Biochemist: The target is a PAS domain-containing protein from Alphaproteobacteria.
Target sequence: MLVNEPTPASQDDSAILHPSSRTIFRFWEQMRAERSAPRRTELDLTRIRTLVPDLLIAEREPRSGTFRWRLAGTNICELYRHEVTGGNMLAGWDSFETDIVSRFLNAVIQNQQPCLIRFRLRTDLDQVIGAEFIGLPLLAADNQTVHIFGGVFPFRDITSLGYGRIVAMELAGARSIWTEHLPGDQLLSQTATNAVHRPYRSFEVIPGGRN
Starting minibinder sequence: MRRRRTFADLSAFVNGRLPGEEFAELLAEKVREFYEEYFGGDFSVQVFRRRSPDGRSSWVFRVEFRDPEIPDTVLVFDERGNPVEVERRWKRRR

The two are predicted to dock like this:
Amino acid sequence: MLVNEPTPASQDDSAILHPSSRTIFRFWEQMRAERSAPRRTELDLTRIRTLVPDLLIAEREPRSGTFRWRLAGTNICELYRHEVTGGNMLAGWDSFETDIVSRFLNAVIQNQQPCLIRFRLRTDLDQVIGAEFIGLPLLAADNQTVHIFGGVFPFRDITSLGYGRIVAMELAGARSIWTEHLPGDQLLSQTATNAVHRPYRSFEVIPGGRN
Amino acid sequence: MRRRRTFADLSAFVNGRLPGEEFAELLAEKVREFYEEYFGGDFSVQVFRRRSPDGRSSWVFRVEFRDPEIPDTVLVFDERGNPVEVERRWKRRR
Repeated sequence: MLVNEPTPASQDDSAILHPSSRTIFRFWEQMRAERSAPRRTELDLTRIRTLVPDLLIAEREPRSGTFRWRLAGTNICELYRHEVTGGNMLAGWDSFETDIVSRFLNAVIQNQQPCLIRFRLRTDLDQVIGAEFIGLPLLAADNQTVHIFGGVFPFRDITSLGYGRIVAMELAGARSIWTEHLPGDQLLSQTATNAVHRPYRSFEVIPGGRN
Repeated sequence: MRRRRTFADLSAFVNGRLPGEEFAELLAEKVREFYEEYFGGDFSVQVFRRRSPDGRSSWVFRVEFRDPEIPDTVLVFDERGNPVEVERRWKRRR
């Protein structure tokens, strides 16, 4: 009897914290096979039926560079407390954090590199809930235009926010997932296990900025 | 007309001709300029080289702010100088 256990593509998902994000990532990995991204027509959503209300498709507007919610599941709209479809996906982020988040979203579009963005939604009652966004490249019908496929998953039940209105998103972290090296396993070793730091140099910025 | 430096501009196109030490110093200067343009004031930048088990390297920048309202930040750049990770940590108030 010959038993070949394939290396699970999902072992690279140790950087992904939310279980539903991991499920979407594994699904996306299966759909893309050896390519950098699957086509939209190749997504068999019956395999992730319970997550469909949490899914999104985003696109980058060519002229403005704005990321727009092309599609957003009902659970995303509940989290943001309004219908988001058609709107600016980065509405509510300050300009500094928009600049950072846009870099990672552009890497999905331009380089077909998946990203993770962890952030907090803040209400006008100063309550916060943490969430994880996963963004994955998806080829449109023309096989040239890249959209962002993914989901947004809060780490707590959204009813814990009470009745407050969402007034801000606050960046906690963002990262690219390197799929071009190996399917899954390479990212795990780079993101989960390499904690060795070797001090190289430290710099201080004091009034005047230089020494 | 001079435009404001963006986070994408931090990804300096540093050709592979620079030695690792000179590359790290160039990148550290760009990180410092980026934060100075946005925040000004007192902060420190520490640079670390992180090596993965497969031999690949990354540069890790730890930016710490004296102002408690500005979260401390860790930036990670790959060997080519592309930013690949950002982590921010809000400070506890006392």
The structures and binding outcomes discussed here are all computed, and no laboratory affinity measurement stands behind them.

Biochemist: Hey, F34Y with F48P: good idea or bad idea for binding? On binder helix 1, Phe34 packs against the target's Phe96. Phe48, in a binder loop, sits against the target's Arg198 and Pro199.

Structural biologist: Good idea; predicted affinity rises, and both substitutions enter the parent sequence. Tyr34 still packs on the target's Phe96 and adds a hydrogen bond to its Asp99. Pro48 has no lasting contact, and the binder shifts, losing the Glu25 salt bridge to target Arg201. A likely reason for the gain is that tyrosine keeps the aromatic ring while giving Asp99 a polar partner, though the two changes aren't separated.

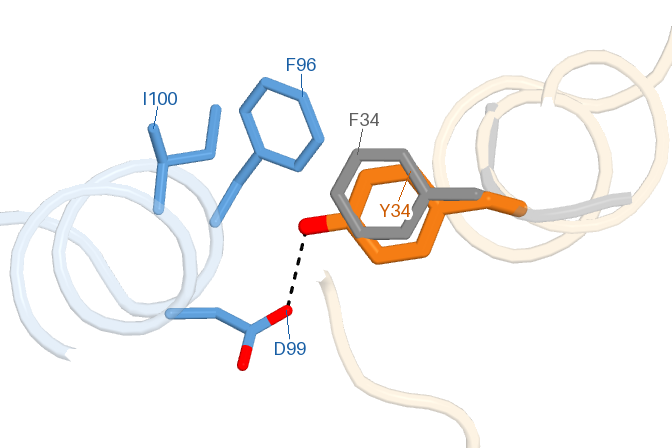
Close-up of F34Y, with the old side chain in gray, the new one in orange, and target residues Phe96, Asp99 and Ile100 in blue. Each close-up shows one of several predicted models, with close polar atoms joined by dashes; the discussion ignores those that don't recur across predictions.

Biochemist: Judge the F7Y plus R56Q variant: does binding to the target drop? Phe7, in a binder loop, packs on the target's Asp99, Ile100, Arg103 and Phe104, and its backbone hydrogen-bonds to Asp99. Arg56, in another loop, only grazes the target's Trp178.

Structural biologist: Yes, it's predicted to drop, so the parent sequence stays put. Tyr7 keeps every contact Phe7 had, while Gln56 has no steady one. The binder shifts and even gains a few contacts elsewhere. The contact list doesn't explain the loss; perhaps tyrosine's extra hydroxyl is poorly accommodated in a largely greasy spot.

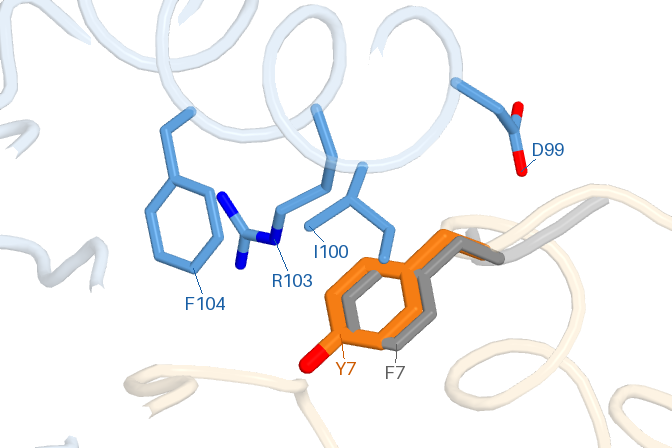
Close-up of F7Y beside target residues Asp99, Ile100, Arg103 and Phe104.

Biochemist: Can you please tell me, is R49N with V86A better, worse, or the same as the parent sequence for binding the target? Arg49 is a loop residue without a steady contact. Val86, on binder strand 4, packs on the target's Ile100 and Phe104 and pairs with Ala174 through its backbone.

Structural biologist: Worse, by prediction, and neither substitution is kept. Ala86 retains the backbone pairing and the contact with target Phe104 but loses Ile100. Asn49 touches nothing steadily. The smaller alanine probably fills the greasy patch less well, though R49N can't be ruled out as a contributor.

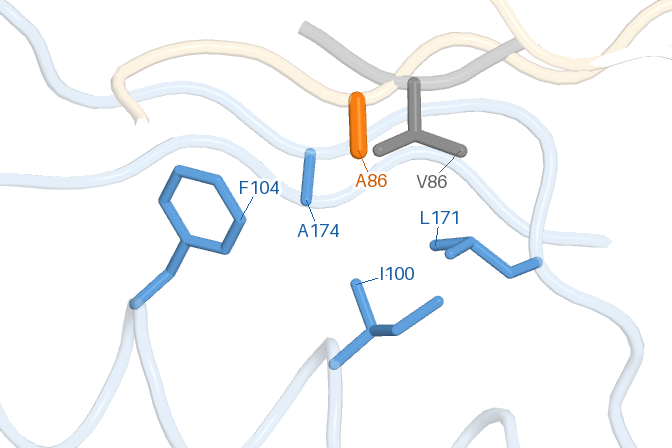
Close-up of V86A, with target residues Ile100, Phe104, Leu171 and Ala174.

Biochemist: What about R56Q again, now paired with G81D: good idea or bad idea? Arg56 makes that slight contact with target Trp178, and Gly81, also in a loop, has no steady target contact.

Structural biologist: Neither, really; predicted binding holds about steady, and the parent sequence is unchanged. Gln56 now brushes the target's Pro199 through Ser202, Asp81 stays out of contact, and binder Trp90 picks up target Glu170. Both sites seem tolerant, probably because little depended on either side chain. That also makes F7Y the likelier culprit in the earlier pairing with R56Q, though not a proven one.

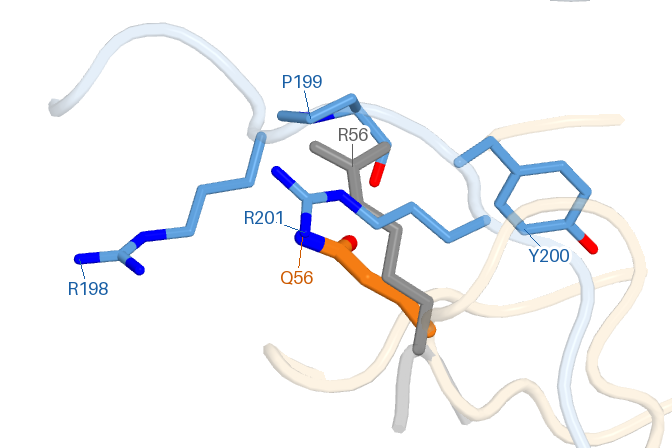
Close-up of R56Q near target residues Arg198, Pro199, Tyr200 and Arg201.

Biochemist: Judge T6D plus P83I: does binding drop? Thr6, in the loop just before Phe7, lightly touches target Asp99. Pro83, in the loop leading into strand 4, packs on target Arg103 and hydrogen-bonds to it through its backbone.

Structural biologist: Yes, the model expects a drop, and the parent sequence stands. Ile83 packs on the target's Arg103 and Phe104 but loses the backbone hydrogen bond. Asp6 merely brushes Arg103, while neighboring Phe7 loses its hold on Asp99 and Ile100. One plausible cause is repulsion between the new acid and the target's Asp99, but P83I may share the blame.

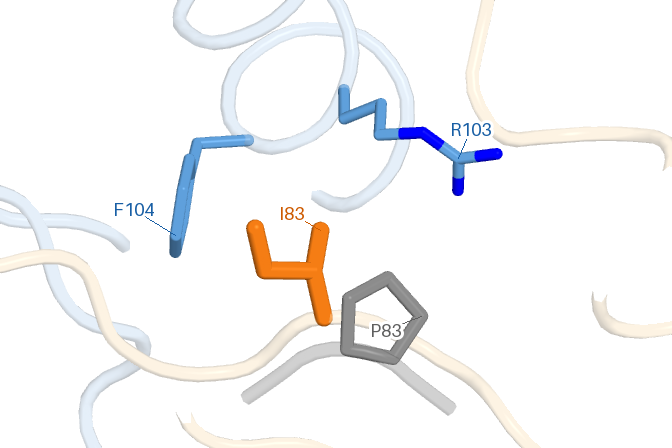
Close-up of P83I, with target residues Arg103 and Phe104.

Biochemist: Is G20D with R49K better, worse, or the same as the parent sequence? Gly20 is on helix 1 and Arg49 in a loop, and neither has a steady target contact.

Structural biologist: Better, according to the predictions, so Asp20 and Lys49 both join the parent sequence. Neither new side chain makes a steady contact, although the binder shifts a little. The contacts don't account for the improvement, and nothing here says which substitution matters.

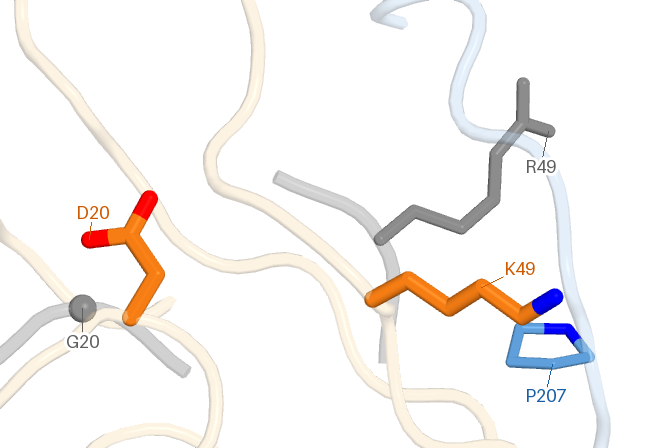
Close-up of R49K and G20D, with target residue Pro207.

Biochemist: Hey, Y38H and F39Y, side by side on helix 1: good or bad for binding? Tyr38 and Phe39 both pack on the target's Phe96.

Structural biologist: Bad idea; predicted binding falls, and the parent sequence keeps Tyr38 and Phe39. His38 still packs on Phe96, but Tyr39 has no steady contact. The likely problem is weaker aromatic packing around that phenylalanine, with the two substitutions' shares unknown.

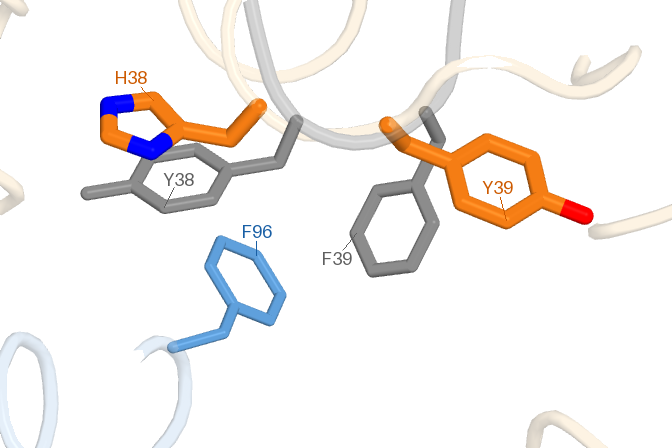
Close-up of Y38H and F39Y, with target residue Phe96.

Biochemist: Judge the triple variant T6R, K30R and E37Q: does binding drop? Thr6 lightly touches target Asp99. Lys30 and Glu37, both on helix 1, have no steady target contact.

Structural biologist: No, it's predicted to climb, and all three substitutions are carried forward. Arg6 still touches Asp99 only lightly, Arg30 and Gln37 stay out of steady contact, and binder Ala8 now packs on target Arg103. A positive charge near Asp99 is a reasonable guess at part of the benefit, especially as an acid at position 6 came with a loss. The trio isn't separated, though.

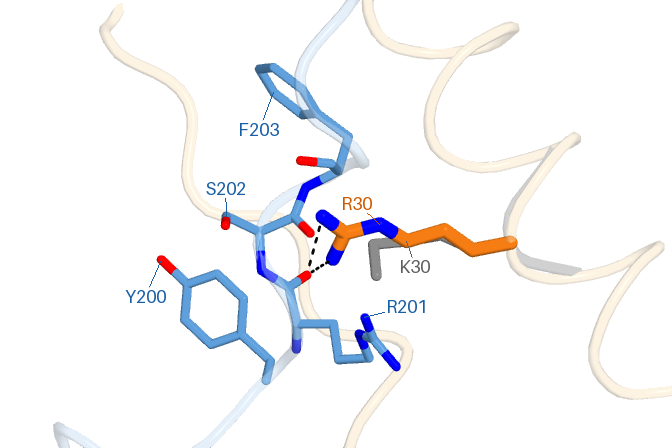
Close-up of K30R, with target residues Tyr200, Arg201, Ser202 and Phe203.

Biochemist: Can you tell me whether R30H with R88E is better, worse, or the same? Arg30 has no steady contact. Arg88, on strand 4, forms a salt bridge with target Glu97, packs on Leu171 and Ala172, and pairs with Ala172 through its backbone.

Structural biologist: Far worse, as modelled, so both arginines remain in the parent sequence. Glu88 keeps the backbone pairing and finds a salt bridge with the target's Arg120, but the link to Glu97 is gone and the binder sits differently. Reversing the charge probably sets two acids against each other. His30 makes no steady contact, though its effect isn't isolated.

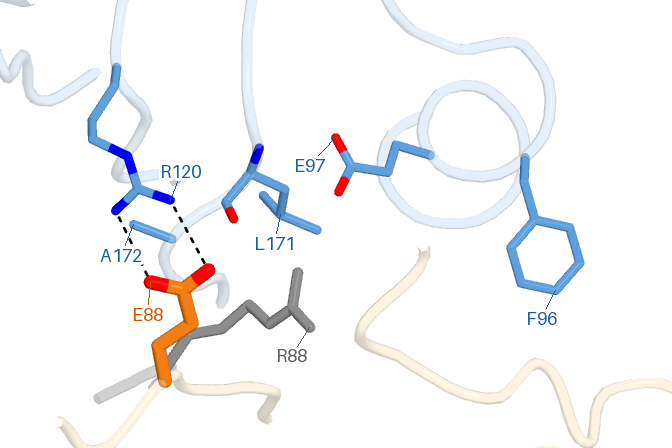
Close-up of R88E, with target residues Phe96, Glu97, Arg120, Leu171 and Ala172.

Biochemist: A8S and Y35R together: good idea or bad idea? Ala8, in the first loop, packs on target Arg103, and Tyr35, on helix 1, packs on target Phe96.

Structural biologist: Bad idea; computed binding falls sharply, and the parent sequence is untouched. The model can't place this variant reliably, so no new contacts can be read for Ser8 or Arg35. Swapping an aromatic ring for a charged chain beside Phe96 is the likelier fault, but that remains an inference.

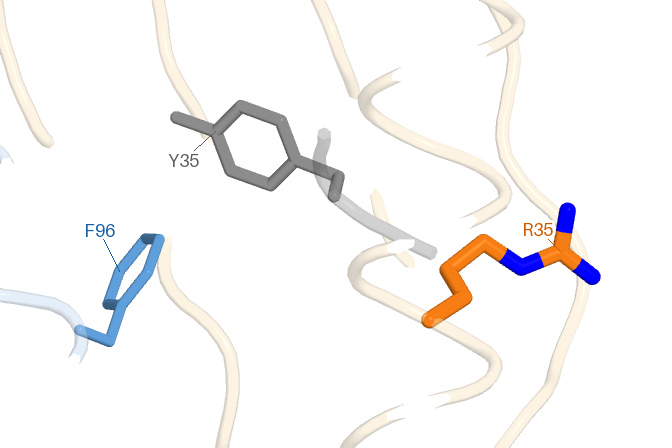
Close-up of Y35R, with the variant laid onto the earlier design's pose near target residue Phe96.

Biochemist: Judge A8D, A12D and R88H: does binding to the target drop? Ala8 packs on target Arg103, Ala12 is a loop residue without steady contact, and Arg88 has the Glu97 salt bridge, the packing and the strand pairing already described.

Structural biologist: Yes, a drop is predicted, and none of the three is kept. Asp8 actually gains a salt bridge with target Arg103. His88 hydrogen-bonds to Glu97 and to the backbone of Leu171, and keeps the strand pairing. Asp12 touches nothing steadily. Histidine is usually uncharged near neutral pH, so it may answer Glu97 less strongly than arginine does, but the added acids could matter too.

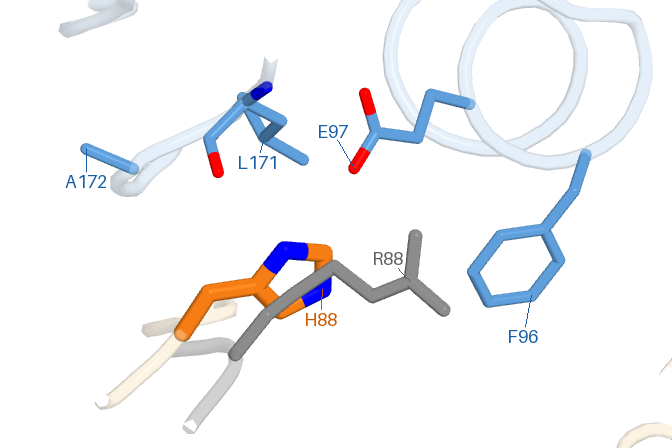
Close-up of R88H, with target residues Phe96, Glu97, Leu171 and Ala172.

Biochemist: Is F7R with F13Y better, worse, or the same as the parent sequence? Phe7 has its packing on Asp99, Ile100, Arg103 and Phe104, plus the backbone hydrogen bond to Asp99. Phe13, further along the loop, has no steady target contact.

Structural biologist: Much worse, the predictions say, so both phenylalanines stay. The binder settles in a different pose, where Arg7 only grazes the target's Leu188 and Ser189, and Tyr13 has no steady contact. A charged chain is probably a poor replacement for a greasy ring here, particularly with target Arg103 nearby.

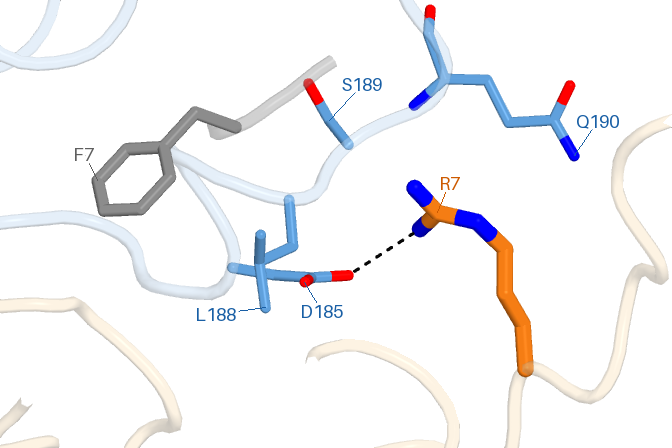
Close-up of F7R, with target residues Asp185, Leu188, Ser189 and Gln190.

Biochemist: Hey, how about F13T, Y34N and P83S: good or bad for binding? Phe13 has no steady contact. Tyr34 packs on target Phe96 and Asp99 and hydrogen-bonds to Asp99. Pro83 packs on Arg103 and hydrogen-bonds to it through its backbone.

Structural biologist: Bad idea; binding is expected to weaken, and the parent sequence holds. The pose changes, Asn34 loses all steady contact, and Ser83 still packs on Arg103 but without the backbone hydrogen bond. Thr13 remains out of contact. Losing the ring at position 34 is a likely contributor, not an isolated cause.

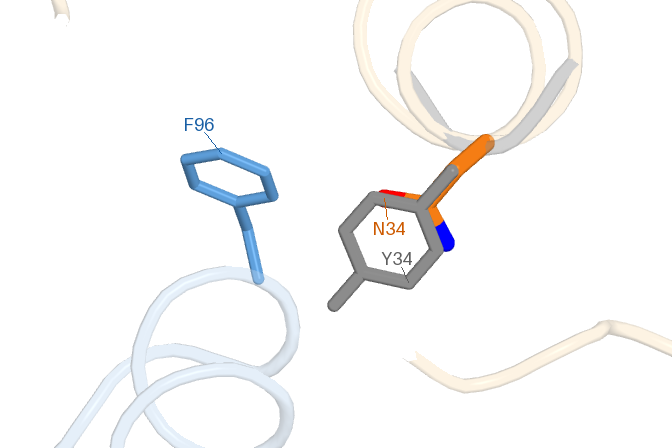
Close-up of Y34N, with target residue Phe96.

Biochemist: Judge R30K plus Y38I: does binding drop? Arg30 has no steady target contact, and Tyr38 packs on target Phe96.

Structural biologist: Yes, and the predicted drop is large, so neither is adopted. Ile38 still packs on Phe96, and Lys30 remains out of contact. The contacts alone don't explain so big a loss; an aliphatic side chain may simply be a poorer partner for Phe96 than an aromatic one.

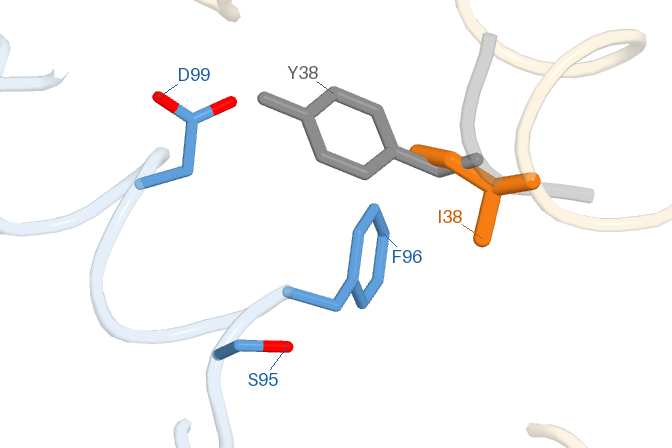
Close-up of Y38I, with target residues Ser95, Phe96 and Asp99.

Biochemist: And D9E with Y34L: better, worse, or the same? Asp9, in the first loop, has no steady contact, while Tyr34 has its packing on Phe96 and Asp99 and its hydrogen bond to Asp99.

Structural biologist: Far worse, by prediction, and the parent sequence stays as it is. Leu34 still packs on Phe96 but loses Asp99, and Glu9 touches nothing steadily. Arg6 now packs on Asp99, yet Phe7 loses Phe104 and Ala8 loses Arg103. Leucine is greasy but can't make tyrosine's side-chain hydrogen bond, which probably counts here.

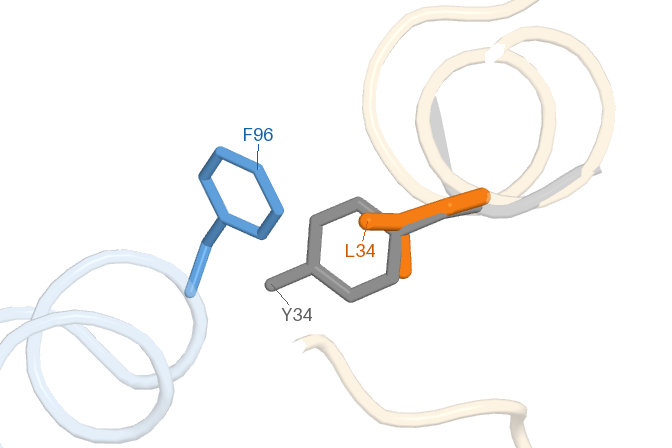
Close-up of Y34L, with target residue Phe96.

Biochemist: So which sequence ends up best?

Structural biologist: The one carrying T6R, G20D, K30R, F34Y, E37Q, F48P and R49K. It's predicted to bind far better than the starting design, with a confidently modelled interface.
Final sequence: MRRRRRFADLSAFVNGRLPDEEFAELLAERVREYYEQYFGGDFSVQVPKRRSPDGRSSWVFRVEFRDPEIPDTVLVFDERGNPVEVERRWKRRR

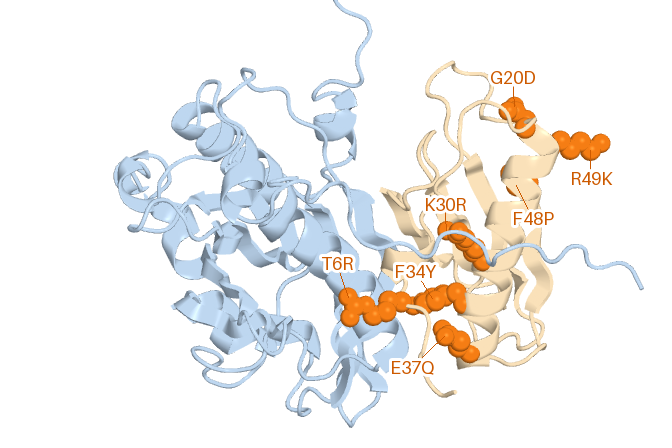
The whole final complex, with the target in pale blue, the binder in pale orange, and side chains that differ from the start as orange spheres.

Biochemist: What does this target want from a binder?

Structural biologist: The predictions favor an aromatic cluster on helix 1 around the target's Phe96: Tyr34, Tyr35, Tyr38 and Phe39. Position 34 has the clearest preference, for a ring that can also hydrogen-bond to Asp99; both asparagine and leucine there come with losses. Arginine at 35 and histidine or isoleucine at 38 also appear in losing variants.

In the first loop, position 7 favors phenylalanine against Ile100, Arg103 and Phe104. Tyrosine looks unhelpful and arginine worse. Beside it, position 6 seems to prefer a positive charge to a negative one near Asp99.

On strand 4, Val86 fills a greasy patch better than alanine seems to, and Arg88 suits the target's Glu97, so an acid there is best avoided. Pro83 is worth keeping, since both replacements lose its backbone hydrogen bond. Glu85 pairs with the target's Arg175, but no substitution tests it.

Most of these lessons come from combined substitutions, so they're leanings rather than isolated effects. Contacts aren't the whole story either: G20D with R49K is predicted to help without any steady contact of its own.